# Substitutions in an antibody Fv modelled against a peptidase A2 domain-containing protein

The target was a peptidase A2 domain-containing protein from the Parcubacteria group.

Target sequence: MKYRYTSFFPPDRTLKFIKKSIVSIEVFGPKDSKNFDALVDSGADCSLFNIQVAEVLGIDLSKARPARFTGISGQIDGYRLEKIKIKVDGLNESIKIPVCFIESPTVSLLLGQEGFFDQYRIRFEKDHDTFEITPAKK

Starting Fv, numbered sequentially along each chain: VH: EVQLVQSGAEVKKPGASVKVSCKASGYTFTSASIHWVRQAPGQGLEWIGYISLFILIATYRRKFQGRVTMTADTSTSTVYMELSSLRSEDTAVYYCARRIYGRHYLDYWGQGTLVTVSS VL: DVQVTQSPSSLSASVGDRVTITCRSSQSVSFFNGIYRLSWYLHKPGKAPQLLIYEASTRASGVPDRFSGSGSGTDFTLTISSLQPEDFATYYCQQYHILRLTFGQGTKVEIK

In silico complex, binder last:
Amino acid sequence: MKYRYTSFFPPDRTLKFIKKSIVSIEVFGPKDSKNFDALVDSGADCSLFNIQVAEVLGIDLSKARPARFTGISGQIDGYRLEKIKIKVDGLNESIKIPVCFIESPTVSLLLGQEGFFDQYRIRFEKDHDTFEITPAKK
Amino acid sequence: EVQLVQSGAEVKKPGASVKVSCKASGYTFTSASIHWVRQAPGQGLEWIGYISLFILIATYRRKFQGRVTMTADTSTSTVYMELSSLRSEDTAVYYCARRIYGRHYLDYWGQGTLVTVSS
Amino acid sequence: DVQVTQSPSSLSASVGDRVTITCRSSQSVSFFNGIYRLSWYLHKPGKAPQLLIYEASTRASGVPDRFSGSGSGTDFTLTISSLQPEDFATYYCQQYHILRLTFGQGTKVEIK
Repeated sequence: MKYRYTSFFPPDRTLKFIKKSIVSIEVFGPKDSKNFDALVDSGADCSLFNIQVAEVLGIDLSKARPARFTGISGQIDGYRLEKIKIKVDGLNESIKIPVCFIESPTVSLLLGQEGFFDQYRIRFEKDHDTFEITPAKK
Repeated sequence: EVQLVQSGAEVKKPGASVKVSCKASGYTFTSASIHWVRQAPGQGLEWIGYISLFILIATYRRKFQGRVTMTADTSTSTVYMELSSLRSEDTAVYYCARRIYGRHYLDYWGQGTLVTVSS
Repeated sequence: DVQVTQSPSSLSASVGDRVTITCRSSQSVSFFNGIYRLSWYLHKPGKAPQLLIYEASTRASGVPDRFSGSGSGTDFTLTISSLQPEDFATYYCQQYHILRLTFGQGTKVEIK
């Protein structure tokens, strides 16, 4: 499935318009599911979701494994679950990926290397304003 | 300087609704969540819930689920808490308070808003 | 839900006294390496609550060093080493668990 890059106006006035590989995904909780925009980020080791996504979907974090990440602005604390069900818009099947739910004022959803890039082949053609997501098995 | 300035006192009848405002200044509005806490006469502090100001999603204590709604206007840096189906036990001082993301405490508090529910 | 219980509910003391208030959580509030998500507040009628201690033992900015916090696991203590006239107030502990807060019922410190 081919997708277009999304243009963003960063809050820093010195930066140009940036294009990001954003895709709509459905994220499933035990009671409900909702669609969110997620950045396909080959630079992220694991998928990171804003912790309020778990709250909205009723995902129980009490049994999650604690996780900690080091960023430019210090450490980010998170809660890791191994099997979060998602469905990428335009694809027929859902998959399960490990996700760290983090407290962040700036991160909504990132799809990272572990799980997501293991199950999908991702082709980035930014010069053509497109990226492609296909099942890795084929 | 960080400030949270709340709307004035209100008197309501049972069954009515009340909407309390909390205007934030002196910090980046989206860098924190706003929590609401109340104190009824002769009682302790009671947490009601919070709203995230980054993704504009609210979470409520189960006791208040279905009666409370929290919203925000990012253009005015103002948070609102609306409590419906008021009862006499909802008589309290209502506070808004800031929690910076990644911290586990409420560092700045509004001055409080007295809501009186009387027949 | 994590519950927190304070003891005593009230106490009477004189200026200069050492005051100790305890807070017990129904389960550990530890996250990483003994970091406890437990805080203490001071509250006077007609005023907003004031943060005193966070992470069980760290004093908030501007808080006098007569206030100290300690404890681990489920048991926590606020100590006022030498009570001052401005310290007569109600004190609350608060725990944090996954975006949710719970306050203890409060401890009123009164003039003897």

All structures, and the effect of every substitution, were computed predictions rather than measurements.

## 1. Light R37->I

The substitution light R37->I was predicted to impair binding relative to the starting Fv, which remained the parent. In that parent, light R37 of CDR-L1 formed a hydrogen bond with target Y79. Isoleucine is shorter and its side chain cannot donate a hydrogen bond, so loss of this link was a plausible cause, although the variant could not be placed reliably on the target.

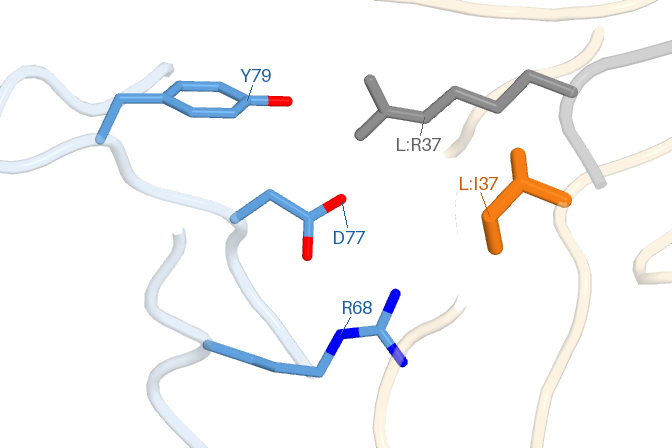
Light R37->I, with the old side chain in gray, the new one in orange and target R68, D77 and Y79 in blue. These views use one predicted model apiece and draw its polar contacts as dashes; only those that persist from model to model count as bonds in the text.

## 2. Heavy Y50->N and light I98->Q

With heavy Y50->N and light I98->Q together, predicted affinity was lower than that of the parent, and neither was kept. Heavy Y50 in CDR-H2 had only grazed target Q52 and E55, whereas light I98 in CDR-L3 had rested against target L61 and Y79. A polar glutamine probably suited that largely hydrophobic patch less well. Removal of the heavy-chain aromatic ring could also have contributed, and no dependable complex emerged to distinguish the two.

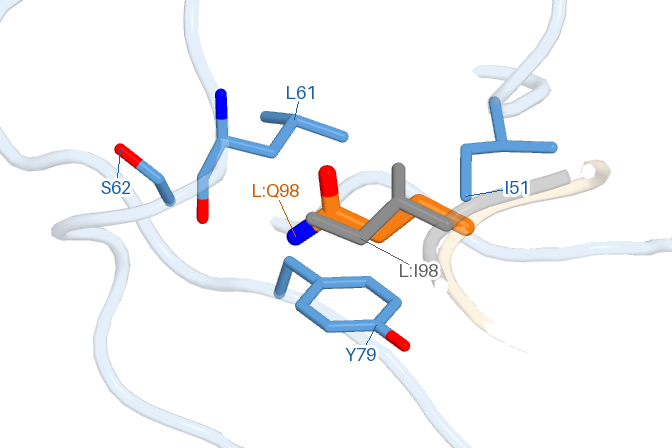
Light I98->Q beside target I51, L61, S62 and Y79.

## 3. Heavy I55->H

The design carrying heavy I55->H was expected to be a weaker binder and was set aside. Heavy I55, in CDR-H2, had lain against Q52 in a target helix. The variant's binding geometry was uncertain, but the result suggested that a flat, polar imidazole fitted this site less well than an aliphatic side chain, even though the target residue was itself polar.

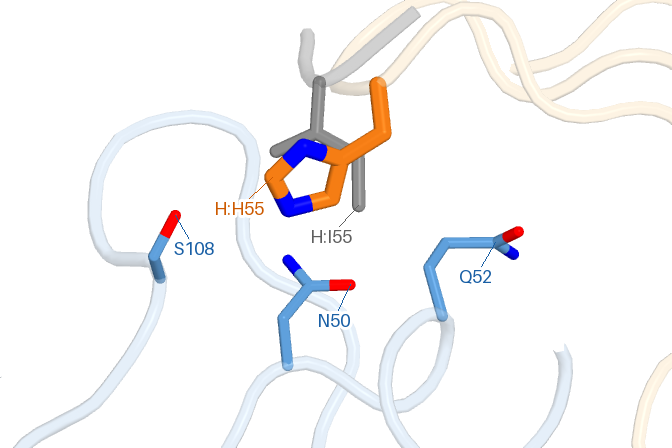
Heavy I55->H near target N50, Q52 and S108.

## 4. Heavy S52->T and light I98->S

Predicted affinity decreased sharply when heavy S52->T was combined with light I98->S, so the parent stood. Heavy S52 in CDR-H2 had sat against target Q52 and hydrogen-bonded to it. Threonine retains the hydroxyl but adds a methyl group that may have crowded this contact, while serine at light 98 offered little nonpolar surface for target L61 and Y79. No reliable arrangement of the complex was obtained, and the loss could not be assigned to either substitution.

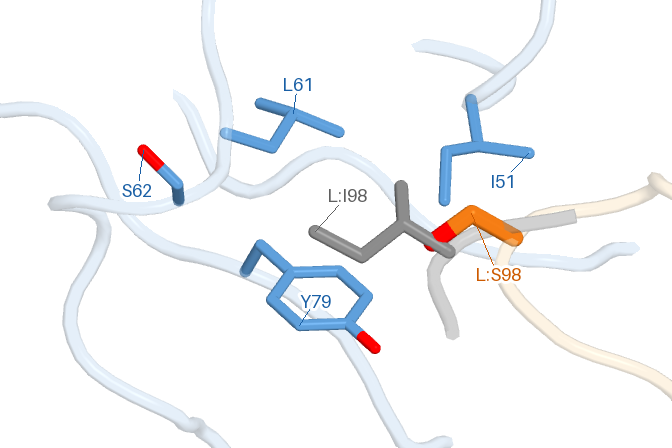
Light I98->S with target I51, L61, S62 and Y79.

## 5. Heavy S52->K

On its own, heavy S52->K was predicted to impair binding severely and was not retained. A long, charged side chain replaced the small serine that had fitted closely against target Q52. The new contacts could not be established, but a shortage of room beside the target helix was a reasonable inference, consistent with the threonine-containing design.

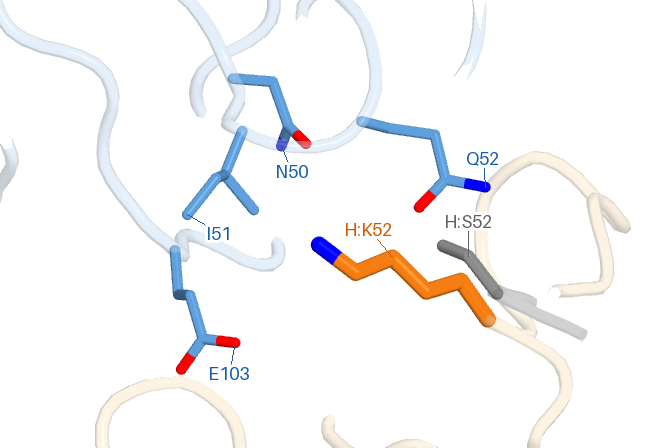
Heavy S52->K among target N50, I51, Q52 and E103.

## 6. Light F32->V and light R100->W

The pair light F32->V and light R100->W was far inferior by the score, leaving the parent unchanged. Light F32 in CDR-L1 had covered the target strand residues P66, A67 and R68, and light R100 in CDR-L3 had formed a salt bridge with target E55. Valine has less reach than phenylalanine, and tryptophan supplies bulk without a positive charge. Either change could have accounted for the result, and the variant had no trustworthy bound structure.

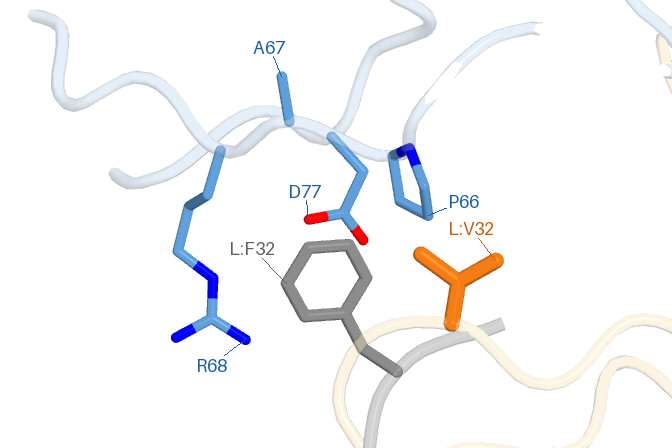
Light F32->V beside target P66, A67, R68 and D77.

## 7. Heavy I55->L

The substitution heavy I55->L was predicted to improve binding, and this design became the parent. Where isoleucine had contacted only target Q52, leucine lay against both target N50 and Q52. The two side chains are equal in size, but leucine branches one carbon farther from the backbone, which apparently let it spread across both residues. Taken with the histidine variant, this pointed to a preference for an aliphatic group of a particular shape.

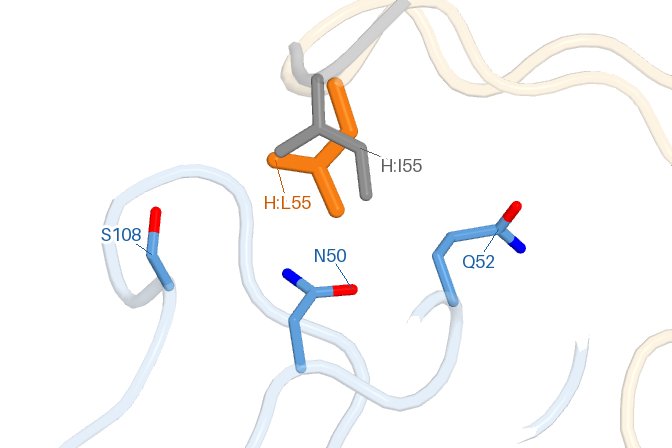
Heavy I55->L near target N50, Q52 and S108.

## 8. Light L99->P

Against the new parent, light L99->P gave a much lower predicted affinity and was dropped. Light L99 in CDR-L3 had nestled against the target helix at I51 and E55. Proline lacks leucine's reach and restricts the backbone, so it may have both removed this contact and distorted the loop carrying light I98 and R100. This remained an inference, as the variant's position on the target was unresolved.

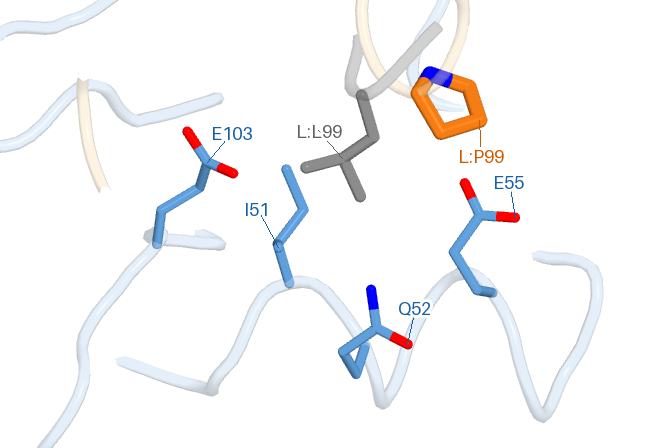
Light L99->P, with the variant laid onto the parent's pose, beside target I51, Q52, E55 and E103.

## 9. Heavy G102->H

Predicted affinity was essentially unchanged by heavy G102->H, and the parent was retained. The glycine, in CDR-H3, had made only marginal contact with target D77 and E103. Histidine leaned on target I76, and its backbone formed a hydrogen bond with target E103. The site evidently had room for a side chain, but the added contacts did not explain the absence of a predicted gain.

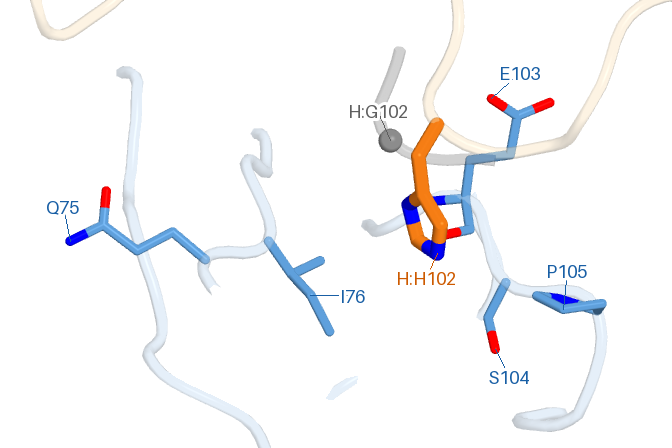
Heavy G102->H with target Q75, I76, E103, S104 and P105.

## 10. Heavy R99->N

Following heavy R99->N, predicted affinity decreased, so arginine was kept. Heavy R99 in CDR-H3 had formed a salt bridge with target E103, whereas the shorter, neutral asparagine made no consistent contact with the target. Elsewhere, light F31 lost its contact with target D77, and light F32 lost those with target A67 and R68. The charge pair may therefore have helped to seat the Fv as a whole.

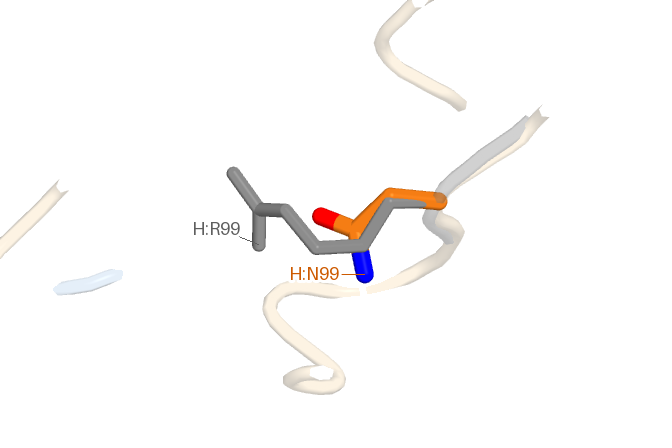
Heavy R99->N, with the parent laid onto the variant's pose and no target residue near enough to be drawn.

## 11. Light L99->I and light R100->M

The design combining light L99->I and light R100->M was expected to be a weaker binder than the parent and was not carried forward. Light L99 had contacted target I51 and E55, and light R100 had paired with the charge of that same glutamate. Isoleucine preserves hydrophobicity while altering shape, and methionine is long and flexible but neutral. The complex could not be modelled with confidence. Both designs lacking light R100 had fared worse, which suggested a role for its salt bridge, although neither isolated it.

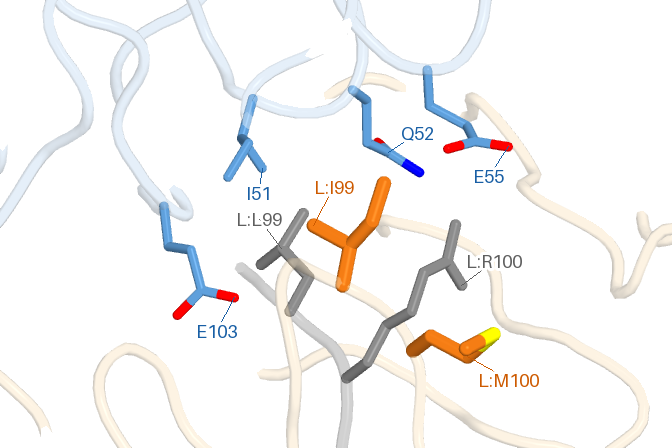
Light L99->I and light R100->M beside target I51, Q52, E55 and E103.

## 12. Heavy G102->N

With heavy G102->N, predicted affinity was higher, and the design replaced the parent. In place of glycine's glancing contacts, asparagine rested on target I76 and formed a hydrogen bond from its own backbone to target E103, as histidine had done. Its side chain also hydrogen-bonded to the backbone of target D77 and E103. These extra bonds probably distinguished it from histidine, since a compact amide can both donate and accept hydrogen bonds at exposed peptide groups.

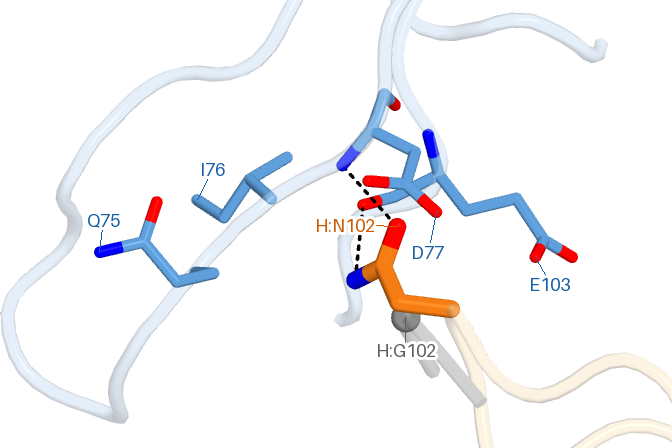
Heavy G102->N with target Q75, I76, D77 and E103.

## 13. Heavy F54->L and light I98->V

Together, heavy F54->L and light I98->V were predicted to impair binding greatly, and both were discarded. Heavy F54 in CDR-H2 had lain across the target loop residues P105, T106 and V107. Leucine kept these partners and added target N50, while valine at light 98 still met target L61 and Y79. The only contact lost was between light L99 and target E55, so the contacts did not readily explain so large an effect. The smaller side chains may have filled their sites less completely, but their contributions could not be separated.

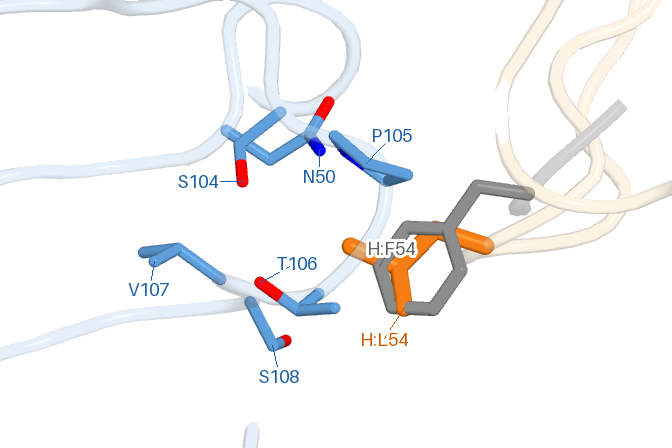
Heavy F54->L beside target N50 and the loop from S104 to S108.

## 14. Heavy S52->G and heavy T59->H

The design with heavy S52->G and heavy T59->H, both in CDR-H2, was superior by the score and became the parent. Serine had sat against target Q52, which glycine only brushed. Conversely, threonine had scarcely reached target E55, whereas histidine lay against it.

The surrounding contacts also shifted. Heavy Y50 settled against target E55, and heavy F54 gained target N50 and S108. Heavy L55 lost target N50, and the hydrogen bonds from heavy Y50 to target Q52 and from light R37 to target Y79 disappeared. Glycine may have allowed the loop to reseat while histidine extended its reach, but neither could be credited alone. The result implied that small size mattered more than a hydroxyl at heavy 52, and that the light R37 hydrogen bond was dispensable in this setting.

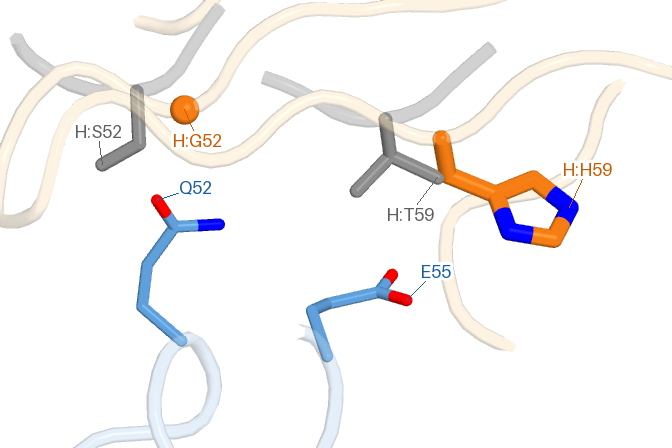
Heavy T59->H and heavy S52->G beside target Q52 and E55.

## The best design and the preferences of the target

Design 14 ranked highest, with a confidently modelled interface and a predicted affinity far above that of the starting Fv. It carried heavy S52->G, I55->L, T59->H and G102->N, with the light chain unchanged.

Final Fv: VH: EVQLVQSGAEVKKPGASVKVSCKASGYTFTSASIHWVRQAPGQGLEWIGYIGLFLLIAHYRRKFQGRVTMTADTSTSTVYMELSSLRSEDTAVYYCARRIYNRHYLDYWGQGTLVTVSS VL: DVQVTQSPSSLSASVGDRVTITCRSSQSVSFFNGIYRLSWYLHKPGKAPQLLIYEASTRASGVPDRFSGSGSGTDFTLTISSLQPEDFATYYCQQYHILRLTFGQGTKVEIK

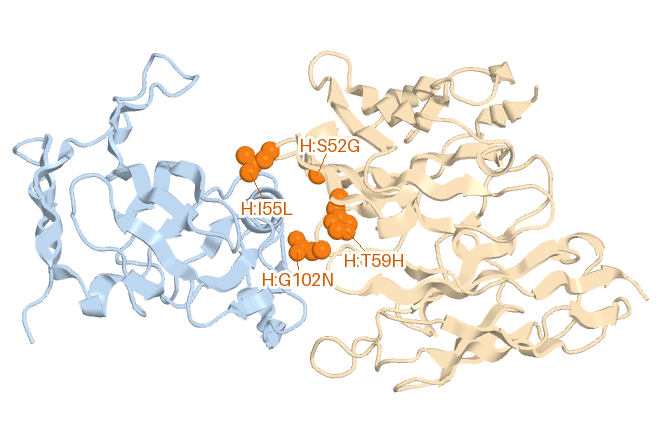
The whole final complex, with the target in pale blue, the binder in pale orange and the side chains that differ from the start as orange spheres.

The predictions favored a positive charge opposite each of two target glutamates, with heavy R99 facing E103 and, on less direct evidence, light R100 facing E55. Along the target helix, they favored leucine at heavy 55, which finally contacted target Q52 and V53, and glycine at heavy 52 paired with histidine at heavy 59. Heavy Y50 and I57 added packing and hydrogen bonds on the same helix. At heavy 102, a small amide able to bond to the target backbone was preferred to glycine or histidine.

Aromatic and aliphatic side chains carried much of the remaining interface. Heavy F54 and Y101 covered the target loop from E103 to S108, light F31 and F32 lay on the target strands, light I98 met target L61 and Y79, and light L99 met target I51. Heavy I57, heavy Y101 and light F31 were never varied, so their roles rested on modelled contacts alone.

The predictions argued against lysine at heavy 52, histidine at heavy 55, asparagine at heavy 99, isoleucine at light 37 and proline at light 99. From paired substitutions only, they also disfavored neutralizing light R100, replacing the rings of heavy Y50, heavy F54 or light F32 with smaller groups, and making light I98 smaller or more polar.